# Mutating a minibinder against a CIA30 domain protein

The target is an NADH:ubiquinone oxidoreductase intermediate-associated protein 30 (CIA30) domain-containing protein from unclassified Acidobacteriota.

Target sequence: MTNVVAAAVALSLLNASWRLEHDRESTAAFDGRTFRYTLGPGAPRAQFAALVAPIEGGLASYSRVTFTASADRPMRVNVDLRPAGANNPPRWRRSVYLDGTPRTVTIRFDEMNPVPRTNTGTPPLDTIGALMFTVDTNNTRPATSGAITFTSIALER

Starting binder: MPLPAFVAAIADEEDEEIRELLEELLRAAVTLDEDEFFDYFQDQAEDFFEDDDDDDELYYDLIDFFNEYIFDDYEESKKFFKDFFDQ

This is the structural model for those sequences.
């Protein structure tokens, strides 16, 4: 008997068409494994840098994302799901602690919180157009430079 | 700063409002999971500090402390605070 049926349904995002988003005063770079950022200086004014995977066809076939990552400093990163289409739509978020020791994190989509919190419900998975790793001044001091290294990122049933 | 030293520093904090905030946060850690605790902290910080630029340093100093000493092993930290407050 072959073990073909036991293959887990997971979609690796390591080779996704990753994009960078950041405010005017912040910088971001990604070499396919390491996301490097510098947040703009001054008082916190929503400075951010984000690593963004476009999602085609939504996330309704999946229930969670699992990734293994480490950071060059103790930090929290936001993991966001963003609907397609609208300019600056509300999103669903969970923050995750990272440090120099690689850790594997699983985030169930139905446990993510709406942003802003005045929204309700779970993520509308059919409409999600991006999965994002976001560093911003809610969690990170302005003018901070850092790096997050990913060894795996997968959507899982 | 190790967690026992931090708790001792809270007791020595001269600003009563800051001391009460810190104690409330640590009590919340006993019952909340890691991301709930961080969300709670941010909600409390928004109410407590408002839009005062001078409070930004304390806010980020607290985040730095949480990242260094609480979130490294949140279950151990939670256990420490539970034992402390059960005294």
């Amino acid at each position: 008997m072959t073990n073909v049926v036991a293959a887990a349904v997971a979609l690796s995002l390591l080779n996704a068409s990753w994009r960078l988003e950041h405010d005017r005063e912040s910088t971001a770079a990604f070499d396919g494994r390491t996301f490097r950022y510098t947040l703009g200086p001054g008082a916190p004014r929503a400075q951010f840098a984000a690593l963004v995977a476009p999602i085609e066809g939504g996330l309704a076939s999946y229930s969670r994302v699992t990734f293994t990552a480490s950071a060059d400093r103790p930090m929290r990163v936001n993991v966001d799901l963003r609907p397609a289409g609208a300019n600056n739509p509300p999103r669903w978020r969970r923050s995750v602690y990272l440090d120099g020791t690689p850790r594997t994190v699983t985030i169930r989509f139905d446990e993510m919180n709406p942003v802003p919190r005045t929204n309700t419900g779970t993520p509308p998975l059919d409409t999600i157009g991006a999965l994002m790793f976001t560093v911003d001044t809610n969690n990170t001091r302005p003018a901070t430079s850092g790096a997050i290294t990913f060894t795996s990122i997968a959507l899982e049933r | 700063m190790p967690l026992p030293a931090f708790v001792a520093a809270i007791a020595d904090e001269e600003d009563e409002e800051i001391r009460e905030l810190l104690e409330e946060l640590l009590r919340a850690a006993v019952t909340l999971d890691e991301d709930e605790f961080f969300d709670y902290f941010q909600d409390q910080a928004e109410d407590f500090f408002e839009d005062d630029d001078d409070d930004d340093e304390l806010y980020y100093d607290l985040i730095d402390f949480f990242n260094e000493y609480i979130f490294d092993d949140y279950e151990e930290s939670k256990k420490f605070f539970k034992d402390f407050f059960d005294q």

All structures and effects here were computed by comparing predicted interfaces, and none was measured.

## Contacts along helices 3 and 4

The first mutant combined D39N, D56H, Y60N and N67G. Binder D39 had bonded to the target's N113 and R117, and D56 had touched its P44. Y60 had lain against the target's P44 and T140–P142, and N67 against its P74, M75 and Y97. The set was predicted to be strongly deleterious, and no reliable complex emerged. Shrinking Y60 and N67 may have removed too much packing.

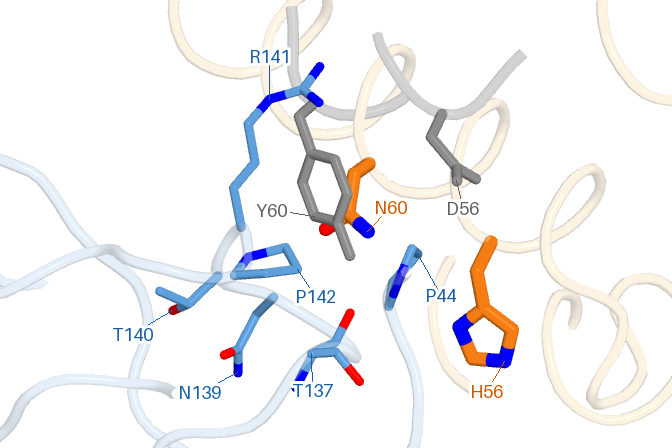
Y60N and D56H, with old side chains in gray, new ones in orange, and target residues including P44, R141 and P142 in blue. These views use one predicted model apiece and draw its polar contacts as dashes; the text goes by what most predictions agree on, which may be fewer bonds.

E34R, E57F, D61N and N67R replaced N67 and the acids paired with the target's R76 (binder E34) and R141 (binder E57 and D61). By the model, this mutant was far less likely to bind. Its placement was uncertain, but trading acids for neutral or positive groups plausibly suited those arginines poorly.

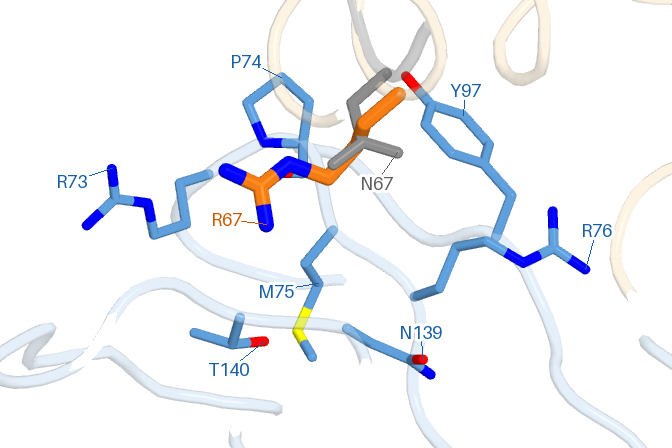
N67R, laid onto the baseline pose, near target P74, M75 and Y97.

E34L and N67Q revisited the salt bridge to target R76 and the contact with target Y97. The pair was predicted to be highly deleterious, with no dependable pose. Leucine cannot form a salt bridge, and glutamine may have been too long for its site.

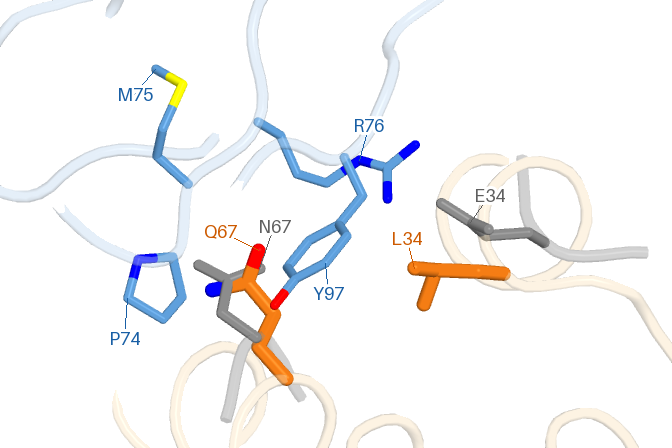
N67Q and E34L with target P74, M75, R76 and Y97.

Next came E34L, D61L, E68L and D72Y. Besides the salt bridges of E34 and D61, these affected E68, which grazed target P74, and D72, which sat near the like-charged target D99. Binding became much less likely in the model, which could not settle on a complex. Any relief of repulsion was perhaps outweighed by the lost charge pairs.

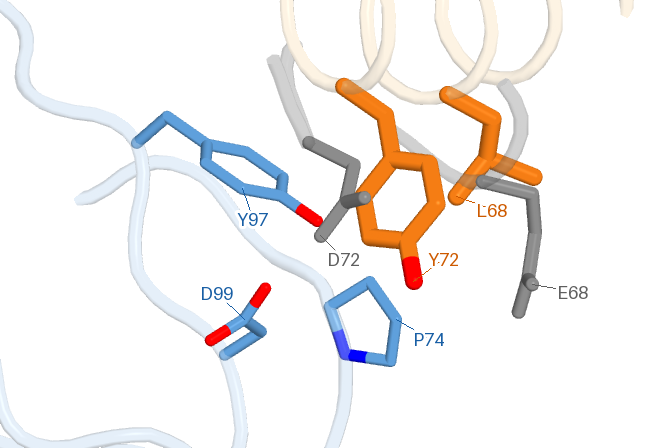
D72Y and E68L beside target P74, Y97 and D99.

D35F and F71A changed an aspartate paired with target R94 and a loop ring resting on target R76 and Y97. The predicted effect was strongly deleterious. F35 still packed on R94 but made no polar bond, A71 reached only Y97, and binder N67 left target P74. Both a polar partner and the ring's coverage may have been missed.

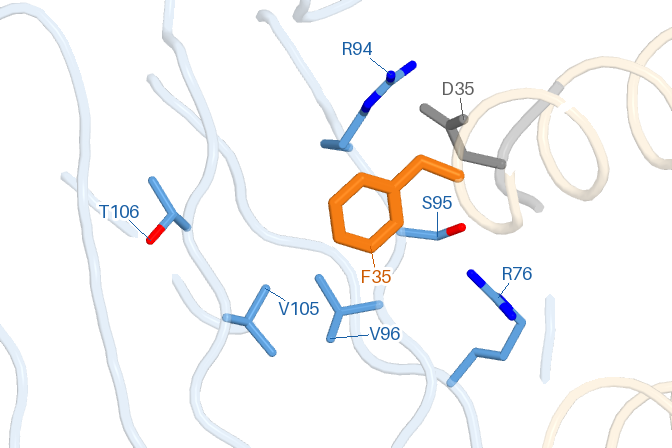
D35F near target R76, R94 and S95.

Another mutant carried E34W, D35A, Y60E and D72E, altering the partners of target R76 and R94, the tyrosine against target P44, and the acid near target D99. It was far less likely to bind, by the model, and had no trustworthy pose. Salt bridges and aromatic packing were presumably lost together.

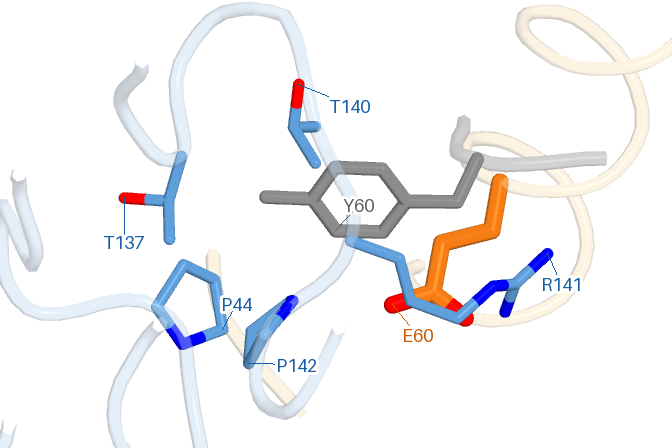
Y60E, laid onto the baseline pose, with target P44, R141 and P142.

## Around the target's N138 and N139

Binder Q42 hydrogen-bonded to target N139 and the backbone of N138, while binder I63 packed on N139. Q42P with I63L was predicted to be severely deleterious, leaving the pose unresolved. Proline cannot make glutamine's bonds and probably disturbed helix 3.

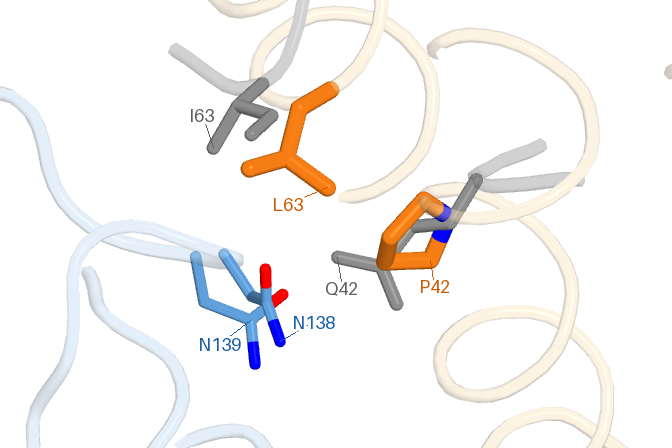
Q42P and I63L beside target N138 and N139.

Q42Y, D61L, D64P and D72N replaced that glutamine, acids paired with target R141, and the acid near target D99. The model rated binding much less likely and found no convincing arrangement. Lost charge pairs and a proline within helix 4 were both plausible causes.

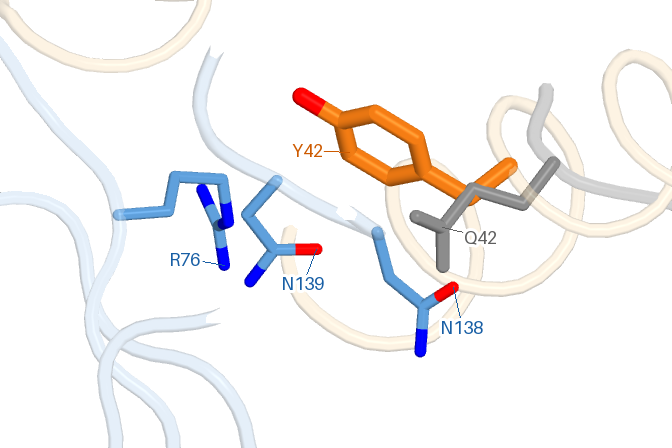
Q42Y, laid onto the baseline pose, near target R76, N138 and N139.

## The target's strands and neighboring loops

E34N, D35P, E57L and D72N changed the acids facing the target's R76, R94, R141 and D99, respectively. This combination was predicted to be very deleterious, and its docking was uncertain. It removed salt-bridge partners from both helices and put a proline in helix 3, either of which could have mattered.

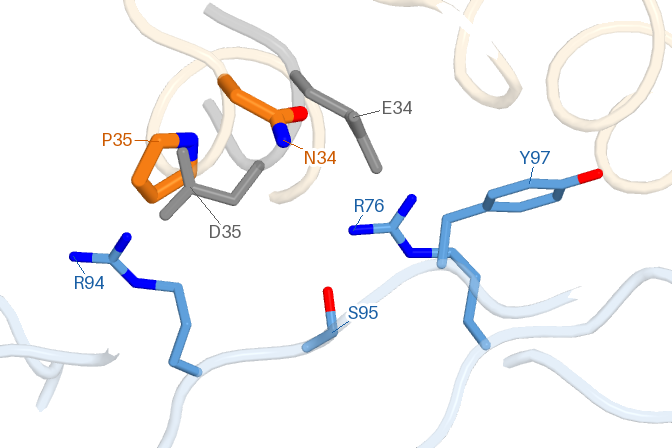
D35P and E34N near target R76, R94 and S95.

F38D, D39E, F71Y and D72P followed. Binder F38 had packed on target R76 and N139, D39 had bonded to N113 and R117, F71 had covered R76 and Y97, and D72 had neighbored D99. The mutant was more likely to bind, by the model, and became the baseline with all four mutations.

D38 formed a salt bridge with target R76, while E39 kept the bond to N113 but lost the charge pair with R117. Y71 preserved the ring's packing, and P72 packed on target Y97 and bonded through its backbone to R103. Binder Y60 also gained a bond to the backbone of target R45. Better charge matching was a likely reason, though no mutation was isolated.

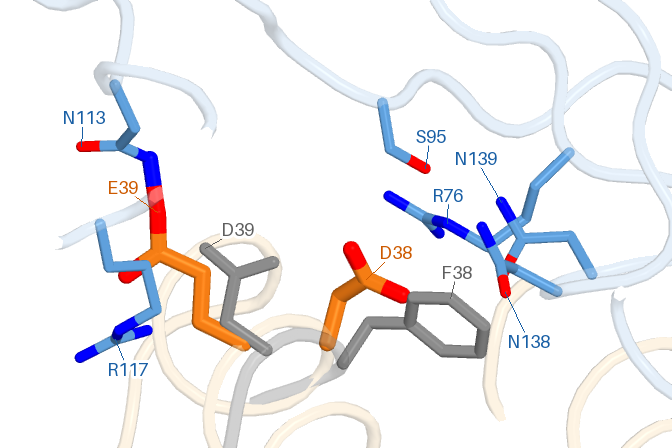
F38D and D39E with target R76, S95, N113 and R117.

Y60R and Y71H replaced the tyrosines lying against the target's P44 and T137–P142 loop, and against its R76 and Y97. The prediction was strongly deleterious, with no credible pose. Arginine may have been repelled by target R141, and histidine offered a smaller ring.

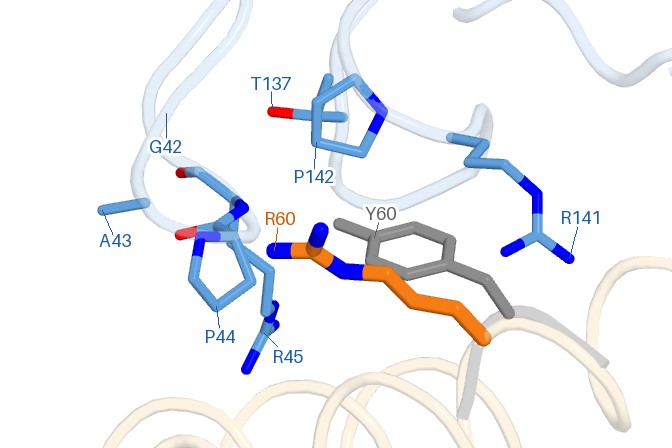
Y60R, laid onto the baseline pose, among target P44, R45, T137 and R141.

D38E, D43W, Y60M and Y71W altered the same tyrosines, plus the aspartates paired with target R76 and R117. The model made this mutant far less likely to bind. E38 bonded to target S95 instead of R76, W43 met R117 without a salt bridge, and W71 kept its packing partners. M60 lost target T137, T140 and the backbone bonds. New salt bridges elsewhere, to target R45 and R117, apparently did not compensate.

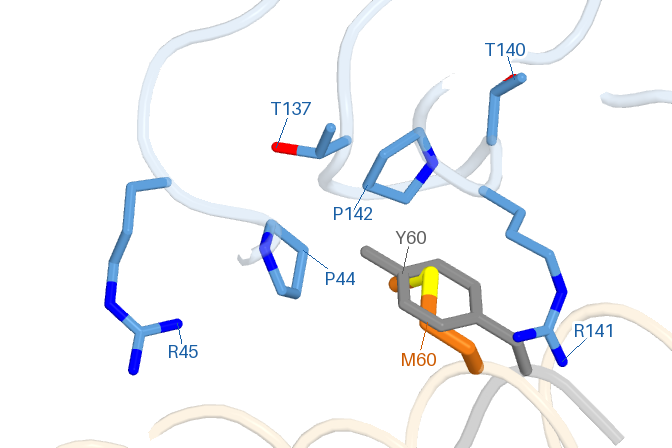
Y60M with target P44, T137, R141 and P142.

V30A changed a helix 2 residue with no lasting target contact, and D35N changed the salt-bridge partner of target R94. Together they were predicted to be beneficial, and both joined the baseline. N35 hydrogen-bonded to R94 and still packed on it, so a charge there appeared dispensable. Binder Y59 gained packing on target R45, while binder F49 lost its packing on P44 and R45. These contacts did not clearly explain the gain.

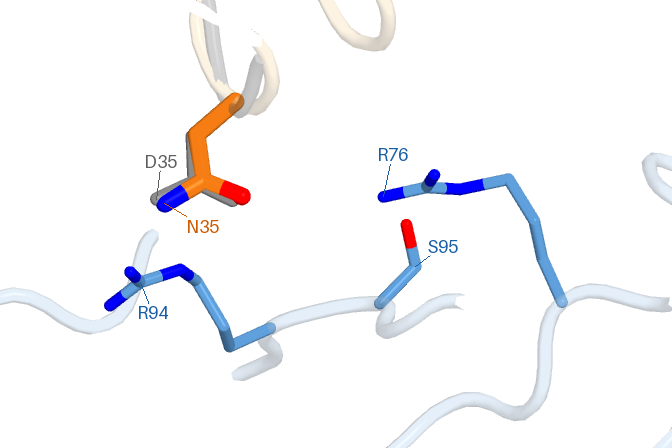
D35N near target R76, R94 and S95.

## Helix 4 and the target's P44 and R141

Binder F48 had no steady target contact, and D64 paired with target R141. F48H with D64E was predicted to be about neutral, so the baseline stood. E64 kept the salt bridge, although binder Q42 lost its bond to the backbone of target N138. Either acid seemed able to reach the flexible arginine.

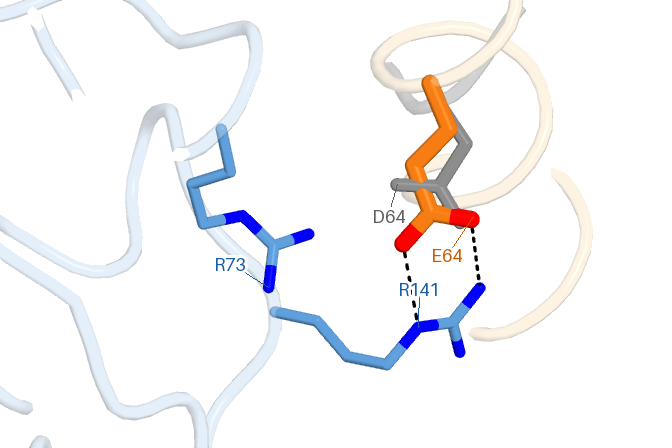
D64E with target R73 and R141.

D38F, F49Y, Y59A and D61I came next. Binder D38 had bonded to target R76 and S95, F49 had brushed R45, Y59 had contacted R45 and N138, and D61 had paired with R141. By the model, binding was less likely. F38 packed on target R76, S95 and N139 without polar bonds, and A59 lost steady contact. Y49 only skimmed target T137, as I61 did R141. The added packing probably could not replace the lost bonds.

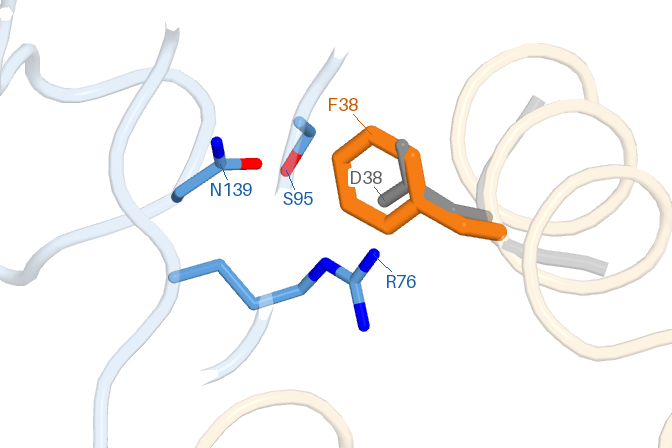
D38F against target R76, S95 and N139.

E57D, Y60L, Y71F and P72K changed a partner of target R141, the tyrosine against target P44, and the loop residues on target Y97. They were predicted to be strongly deleterious. The shorter D57 scarcely reached R141, L60 lost the backbone bonds, F71 left Y97, and K72 lost the bond to target R103. Binder E34 also switched from target R76 to R94, suggesting a shifted interface.

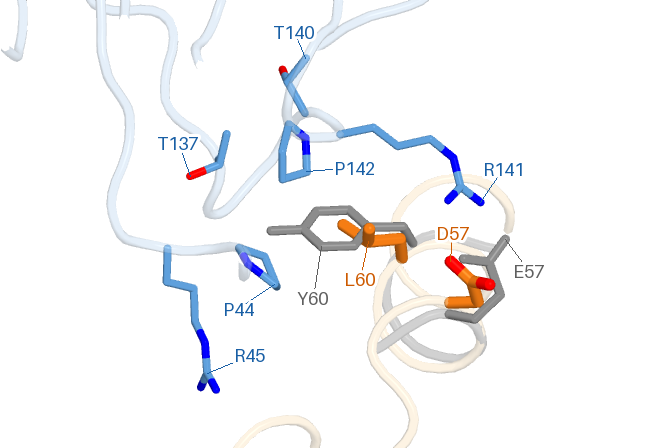
Y60L and E57D with target P44, T137, R141 and P142.

N35L, D43V, Y60F and P72R replaced residues bonded to the target's R94, R117, R45 and T137 backbones, and R103, respectively. This mutant was much less likely to bind, according to the model. L35 bonded to R94 only through backbone, V43 lost the salt bridge, and R72 kept proline's contacts. F60 retained its packing but not its hydrogen bonds, and binder Q42 and Y59 lost contacts with target N138. The tyrosine hydroxyl may have mattered, although it was not tested alone.

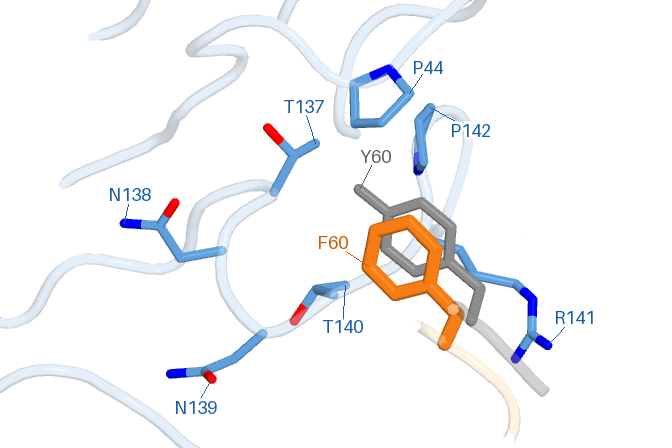
Y60F among target P44, T137, T140, R141 and P142.

F49W, E57D, Y59N and Y60R altered a light touch on target R45, a salt bridge to R141, and the tyrosines contacting its N138 and P44. The predicted result was severely deleterious, without a reliable complex. Losing both rings and placing a positive charge near R141 probably contributed.

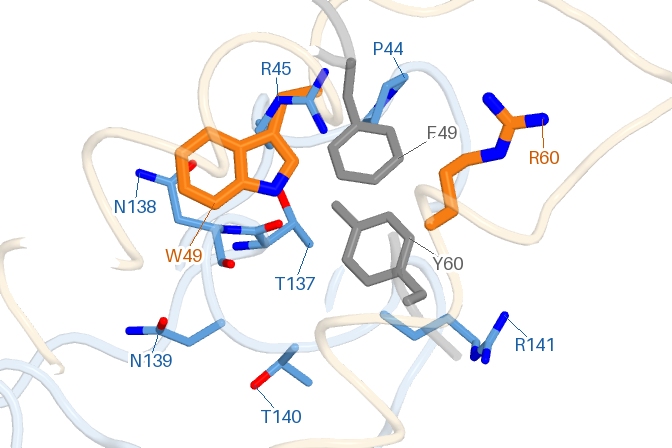
Y60R and F49W, laid onto the baseline pose, near target P44, R45 and R141.

## What the target asks of a binder

The best design carried V30A, D35N, F38D, D39E, F71Y and D72P. By the model, it was far more likely to bind than the starting binder, and its interface was predicted with confidence.

Final binder: MPLPAFVAAIADEEDEEIRELLEELLRAAATLDENEFDEYFQDQAEDFFEDDDDDDELYYDLIDFFNEYIYPDYEESKKFFKDFFDQ

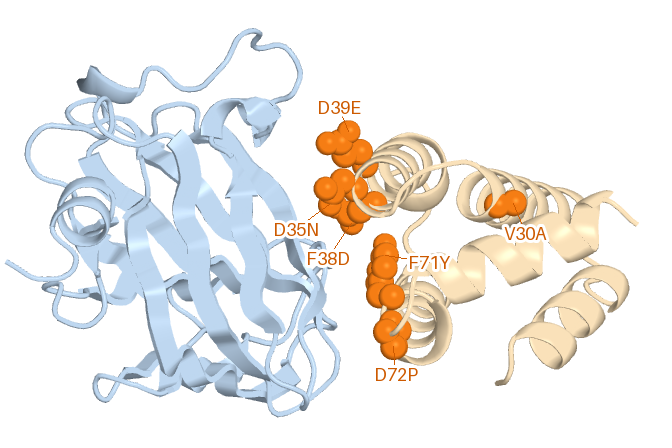
The final complex, with the target in pale blue, the binder in pale orange and mutated side chains as orange spheres.

The predictions favor acids facing this target's arginines: binder E34 and D38 for R76, D43 for R117, and E57, D61 and either acid at 64 for R141. Neutral asparagine at binder position 35 suffices for target R94. Binder E39, Q42 and N67 supply hydrogen bonds to the target's N113, N138–N139 and Y97.

They also favor tyrosines at binder positions 59 and 60, where rings can pack on the target's loops and hydrogen-bond to their backbone. Every mutant that replaced Y60 was predicted to be strongly deleterious, though each carried other mutations. Over target R76 and Y97, the preferred loop has a ring at binder position 71, followed by proline instead of an acid near target D99.

The predictions argue against prolines inside the binding helices, positive charges facing the arginines, and hydrophobic replacements for bonded polar residues. Because every mutant combined mutations, these preferences remain inferences about individual positions.